# Fitting a helical minibinder to SpoVG

The target is the putative septation protein SpoVG, from bacteria of the Terrabacteria group. The binding site spans its strands and neighboring loops, where a nonpolar patch is bordered by charged side chains.

Target sequence: MKFTDVRIRRIQNQNRLRAVASVTIDDAFVIHEIRVIEGARGIFVAMPSRKNKYGVYKDVAHPINQETRAEIERVVLAEFNKQEAEAEQEKHEEAVEEKAEAEEAKEGEEKKEE

Starting minibinder, 84 residues: NRTLRNIRRLYYYLRRRGFPRRYQRRMRRIVRRAQRRITIRVLNDALDVIVDIRSAGGYSVEADRFLVGMFFLLDDALQALKAQ

The binder docks mainly through its third and fourth helices. Helix 3 runs past target Arg16, Gly42 and Phe44, while helix 4 covers target Ala46 and reaches Tyr57. All structures and binding outcomes here are computed, and none is measured at the bench. Each mutant is made from, and compared with, the baseline, meaning the best design so far.

## Around the target's central strand

The substitution p.Val51Met is evaluated for its effect on binding, and the predicted call is unfavorable. Binder Val51, in helix 3, nestles against target Gly39, Gly42 and Phe44. With methionine, the binder cannot be placed reliably, perhaps because a longer side chain crowds this close approach.

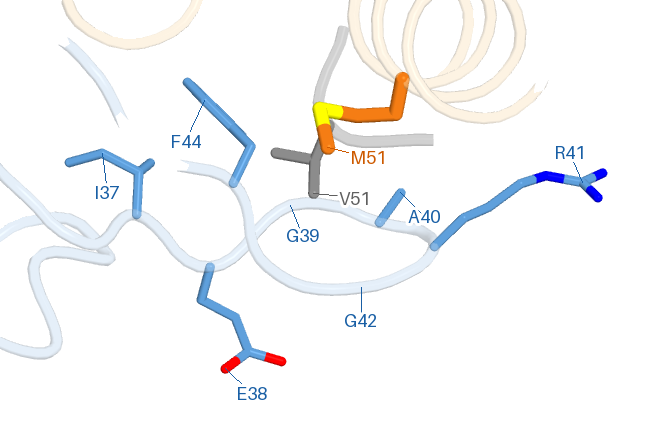
The p.Val51Met site, with the old side chain in gray, the new one in orange, and target residues including Gly39, Gly42 and Phe44 in blue. Only one of the repeated predictions is pictured each time, with dashes for its possible hydrogen bonds; the text follows the consensus of the predictions, so the two can differ.

Here's my read on p.Ser55Asn: probably a loss in predicted affinity. One turn along helix 3, Ser55 touches target Gly42 and hydrogen bonds to the backbone of target Ile43. Asparagine may be too bulky for that geometry, though the mutant's docking is uncertain.

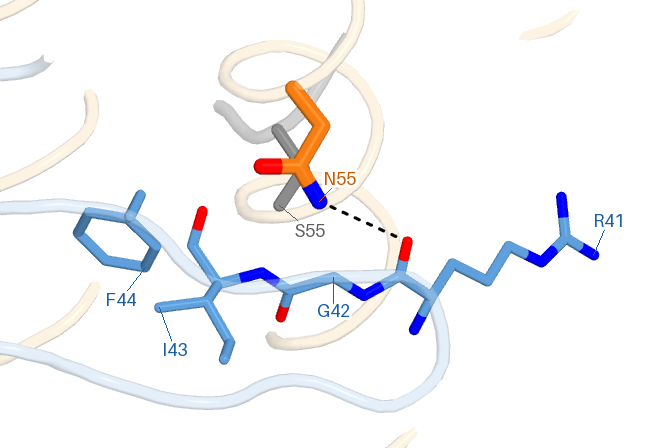
A view of p.Ser55Asn beside target Gly42 and Ile43.

With p.Val51Ala and p.Asp52Glu applied, modelled binding is presumably reduced. Alanine trims the side chain facing target Phe44, while glutamate lengthens the acid beside target Arg41. No dependable complex emerges, and the two effects cannot be separated here.

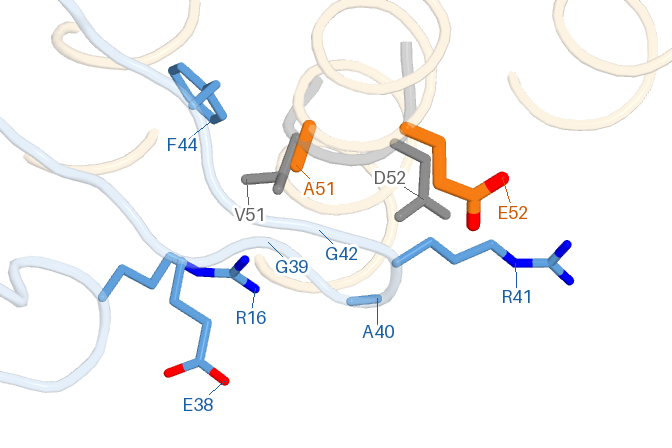
Substitutions p.Val51Ala and p.Asp52Glu near target Arg41 and Phe44.

Applied to this binder, p.Phe72Leu is predicted to be detrimental to binding. Phe72, in helix 4, lies against target Arg35, Ala46 and Tyr57. The mutant has no clear placement; leucine is also hydrophobic, but may lack the breadth to span these neighbors.

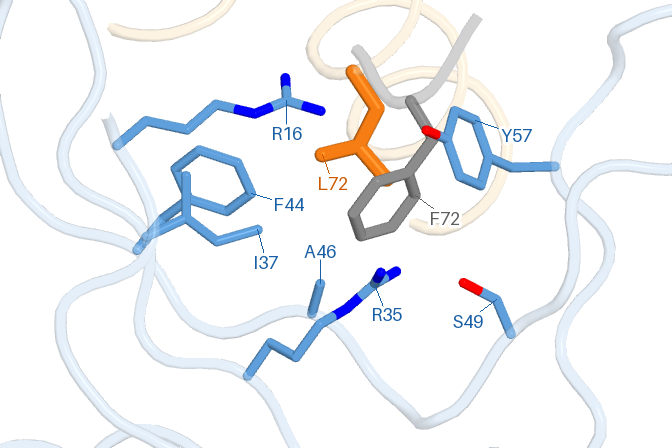
The p.Phe72Leu site among target Arg35, Ala46 and Tyr57.

For p.Ser55Ala, the computed call on binding is unfavorable. Alanine removes the binder hydroxyl near target Ile43, and the docking becomes uncertain. Taken with asparagine, this suggests the position needs both small size and hydrogen bonding ability.

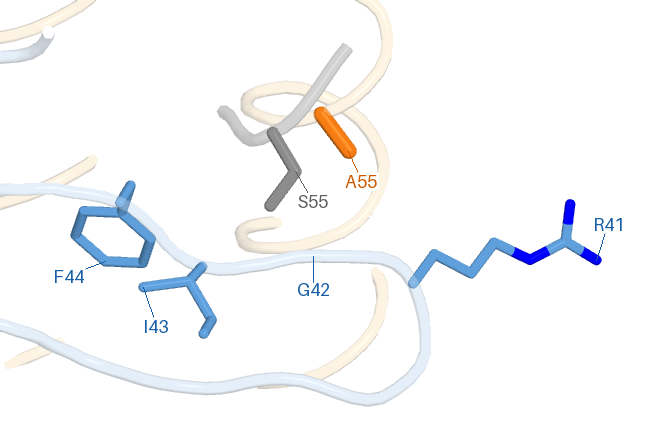
A close-up of p.Ser55Ala with target Gly42 and Ile43.

My read on p.Val68Glu is probably a large gain in predicted affinity. Val68, in helix 4, rests on target Phe44 and Ala46. Glutamate keeps the Ala46 contact, hydrogen bonds to the backbone of target Met47 and forms a salt bridge with target Arg69. These polar partners, which valine cannot use, apparently outweigh the like charge of nearby target Asp59 and the loss of binder Ser55's hydrogen bond. Glu68 joins the baseline.

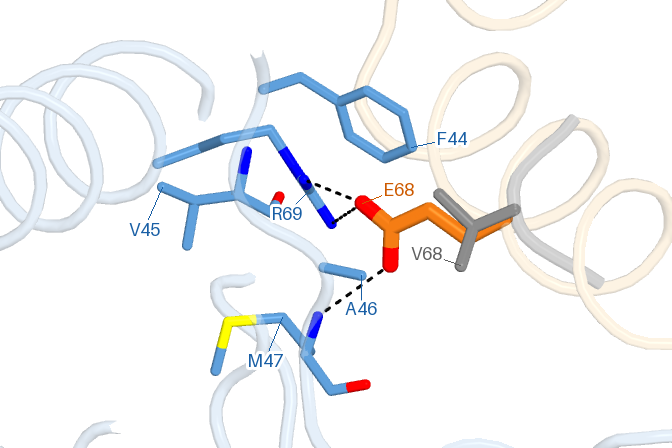
The p.Val68Glu site with target Ala46, Met47 and Arg69.

With p.Val61Phe and p.Phe72Ile applied, binding is expected to be sharply reduced. In helix 4, Val61 touches target Asn65 and Gln66, and Phe72 reaches target Tyr57. Added bulk at the first position or the missing ring at the second could be responsible, but there is no trustworthy pose to consult.

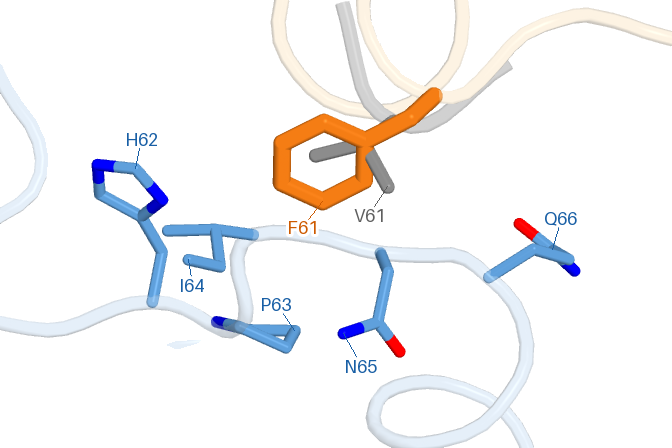
A view of p.Val61Phe near target Asn65 and Gln66.

On this baseline, p.Val51Thr is predicted to be highly detrimental to binding. Binder Val51 now contacts target Gly42 and Phe44. Threonine has almost the same shape, yet leaves the docking unresolved, suggesting that a hydroxyl is costly to bury here.

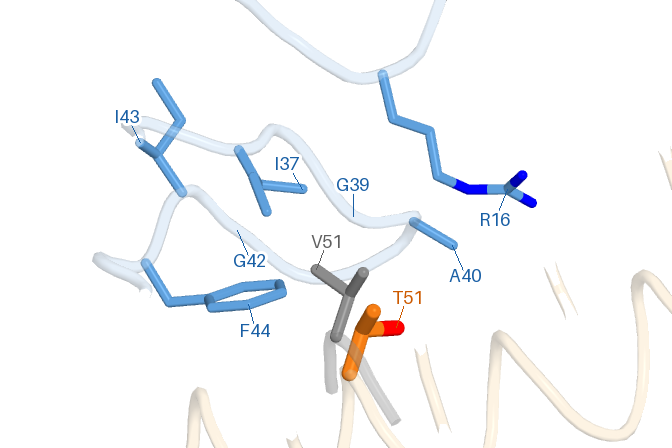
A close-up of p.Val51Thr against target Gly42 and Phe44.

When p.Val51Trp is evaluated for binding, the predicted call is strongly unfavorable. No convincing complex forms in the model. Glycine lets a helix approach closely, so the space binder Val51 fills over target Gly42 is probably too shallow for tryptophan.

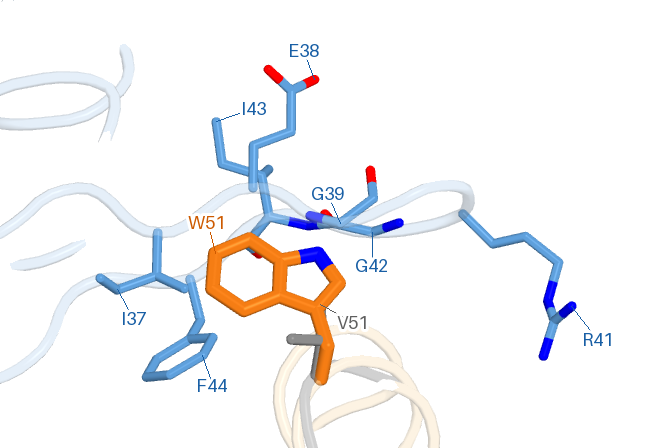
The p.Val51Trp mutant laid onto the earlier design's pose, near target Gly39, Gly42 and Phe44.

## The charged border and aromatic contacts

Here's my read on p.Asp64Ile with p.Asp76Tyr: probably a large loss in computed affinity. These helix 4 aspartates form salt bridges with target Arg69 and Lys51, respectively, and Asp76 also hydrogen bonds to target Tyr57. Isoleucine still leans on the arginine, while the new tyrosine only grazes its neighbors. Losing both charge pairs is a plausible cause, even though binder Ser55 regains its hydrogen bond.

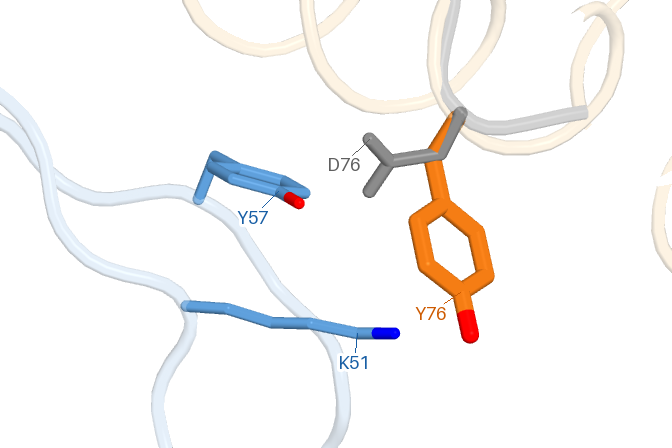
The p.Asp76Tyr site beside target Lys51 and Tyr57.

With p.Val51Ala and p.Arg54Val applied, predicted binding is reduced. Both new helix 3 residues still touch target Phe44, but position 51 loses target Gly42, and position 54 loses its hydrogen bond to the backbone of target Val45. Removing a positive charge near target Arg69 seems insufficient compensation.

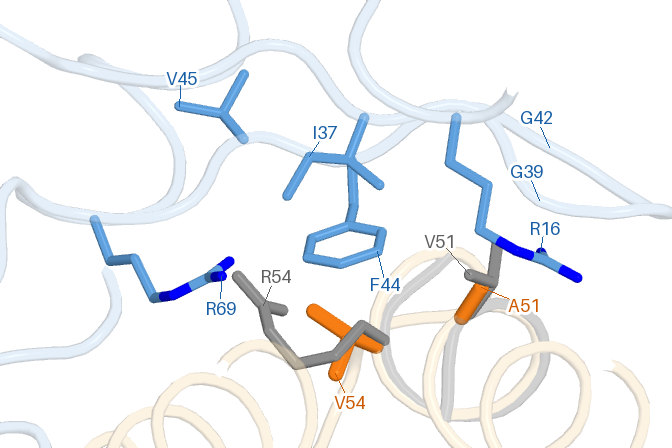
Substitutions p.Val51Ala and p.Arg54Val with target Gly42, Phe44 and Val45.

Applied to this binder, p.Phe71Tyr is predicted to be beneficial for binding. Either ring at this helix 4 position contacts target Arg16, Ile37 and Phe44, so local contacts do not explain the gain. A subtle reseating may help: binder Ser55 recovers its hydrogen bond, binder Glu68 meets target Phe44, and binder Phe72 reaches target Ile37. Tyr71 is carried forward.

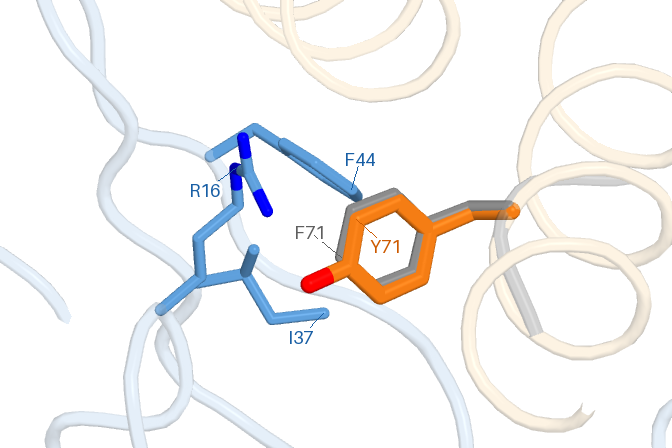
A view of p.Phe71Tyr among target Arg16, Ile37 and Phe44.

For p.Asp76Trp, the computed verdict on binding is strongly unfavorable. Tryptophan cannot replace binder Asp76's salt bridge to target Lys51, and the mutant's placement is unreliable. This edge appears to prefer a compact acid to a large ring.

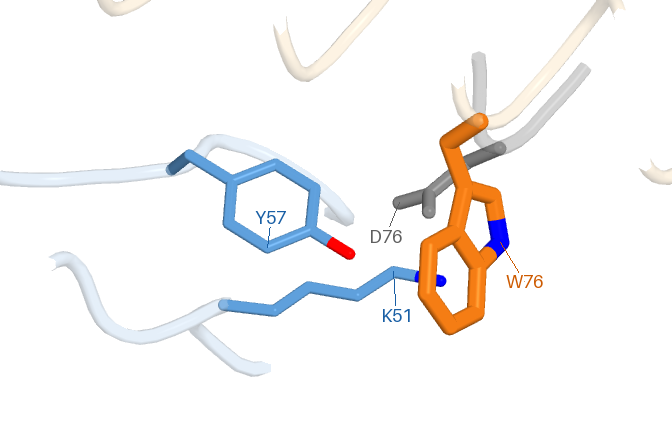
A close-up of p.Asp76Trp with target Lys51 and Tyr57.

My read on p.Val61Ile with p.Gly69Arg is probably a gain in modelled affinity. At binder position 61, isoleucine keeps target Asn65 and trades target Gln66 for Ile64 and Arg69. Farther along helix 4, Gly69 scarcely reaches target Tyr57, whereas arginine lies against it and pairs with target Asp59. Elsewhere, binder Asp48 and Tyr59 gain hydrogen bonds, while binder Glu68 loses its salt bridge. Either substitution could drive the improvement, and both enter the baseline.

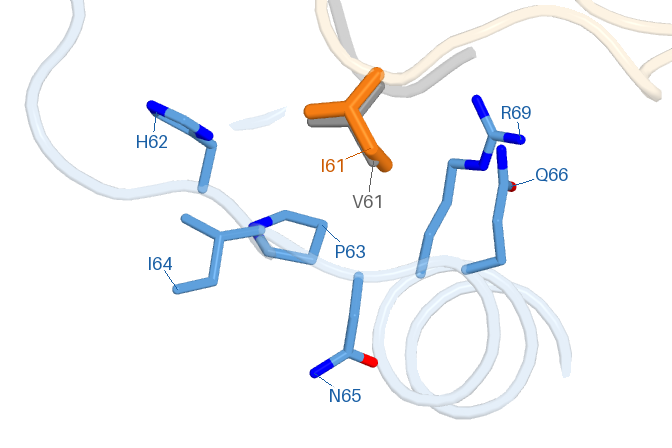
The p.Val61Ile site near target Ile64, Asn65 and Arg69.

## The helix 3 acids and the connecting loop

With p.Asp48His and p.Tyr59Phe applied, binding is expected to fall steeply. Binder Asp48 pairs with target Arg16 and hydrogen bonds to the backbone of target Ala40. Tyr59, in the binder's loop, uses its backbone to bond with target Gln66 and Arg69. Phenylalanine could do likewise, making the lost acid the likelier culprit, although the docking is too uncertain to tell.

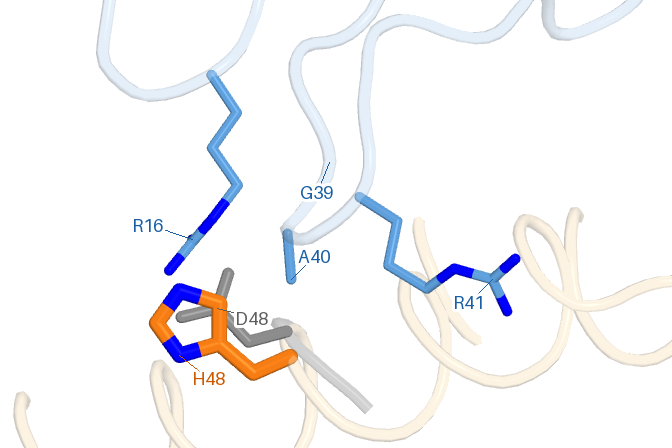
A view of p.Asp48His beside target Arg16 and Ala40.

On its own, p.Asp48Gly is predicted to be very detrimental to binding. Glycine removes the acid facing target Arg16 and may also loosen helix 3. The model finds no reliable arrangement for the pair.

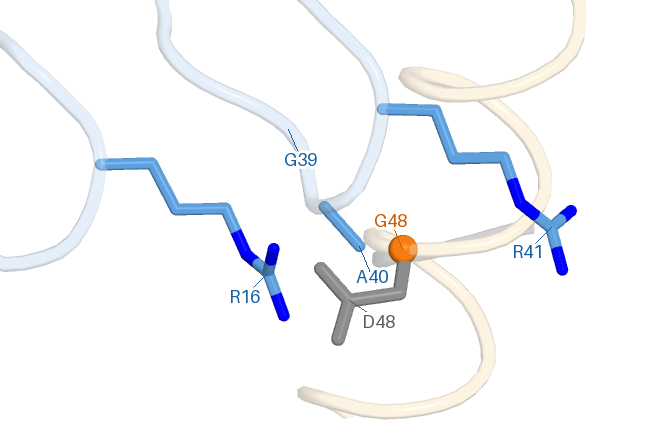
The p.Asp48Gly site with target Arg16 and Ala40.

When p.Asp48Ala is evaluated, the predicted call on binding is strongly unfavorable. The docking is again unresolved. Because alanine suits helices well, the missing carboxylate is a better shared explanation for the losses at binder position 48 than flexibility.

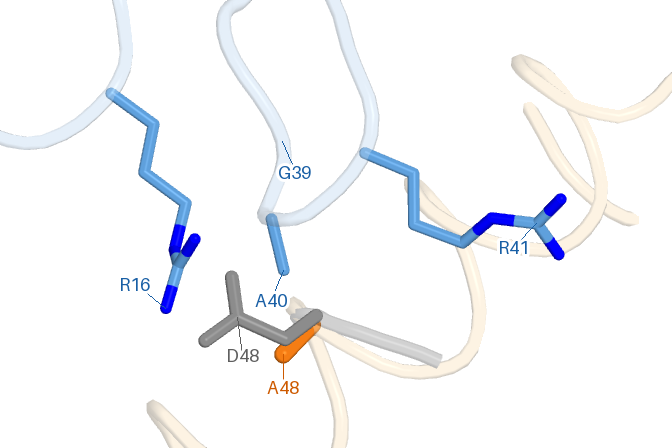
A close-up of p.Asp48Ala near target Arg16 and Ala40.

Here's my read on p.Asp52Glu: probably no real difference in predicted affinity. Both acids form a salt bridge from helix 3 to target Arg41, whose flexible side chain likely accommodates the extra length. The baseline keeps Asp52.

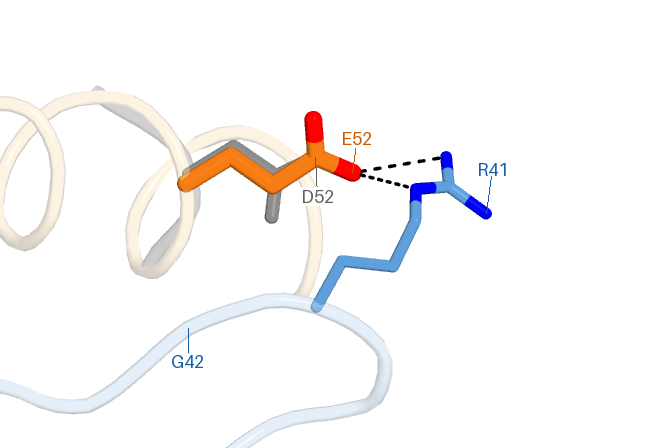
A view of p.Asp52Glu with target Arg41 and Gly42.

With p.Tyr59Asn applied, modelled binding is presumably maintained. The binder loop keeps its backbone hydrogen bond to target Gln66, although its bond to target Arg69 and that of binder Ser55 drop away. A residue working through its backbone plausibly has little need for a ring. Tyr59 stays in the baseline.

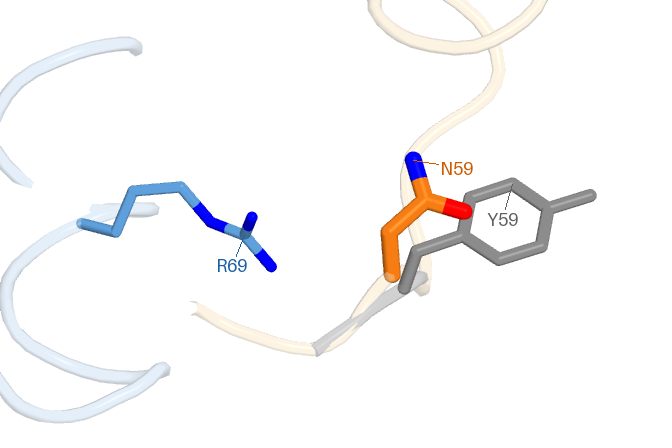
The p.Tyr59Asn site beside target Arg69.

## The whole interface

The best design carries p.Val61Ile, p.Val68Glu, p.Gly69Arg and p.Phe71Tyr. It is predicted to bind far better than the starting design, with a confidently modelled interface.

Final sequence: NRTLRNIRRLYYYLRRRGFPRRYQRRMRRIVRRAQRRITIRVLNDALDVIVDIRSAGGYSIEADRFLERMYFLLDDALQALKAQ

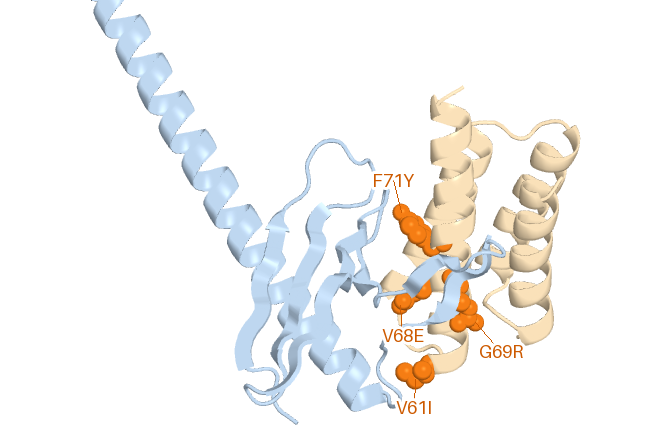
The whole final complex, with the target in pale blue, the binder in pale orange and side chains that differ from the start as orange spheres.

On binder helix 3, the predictions favor an acid at position 48 facing target Arg16, with compact Val51 and Ser55 over target Gly42. Larger or more polar replacements for that valine fare poorly, as does alanine, though it appears only in paired substitutions. Binder Arg54 is worth retaining on similarly paired evidence. There is more freedom at binder position 52, which accepts either acid, and at loop position 59, which tolerates asparagine.

On binder helix 4, the predictions most clearly favor Glu68, which reaches the target backbone. They also favor binder Tyr71, an aromatic Phe72, and Asp76 opposite target Lys51. Support for binder Ile61, Asp64 and Arg69 comes only from paired changes. Overall, the modelled target wants close nonpolar packing bordered by matched charges, so avoid crowding its glycines, shrinking the binder's ring at position 72, or removing the acids that face target Arg16 and Lys51.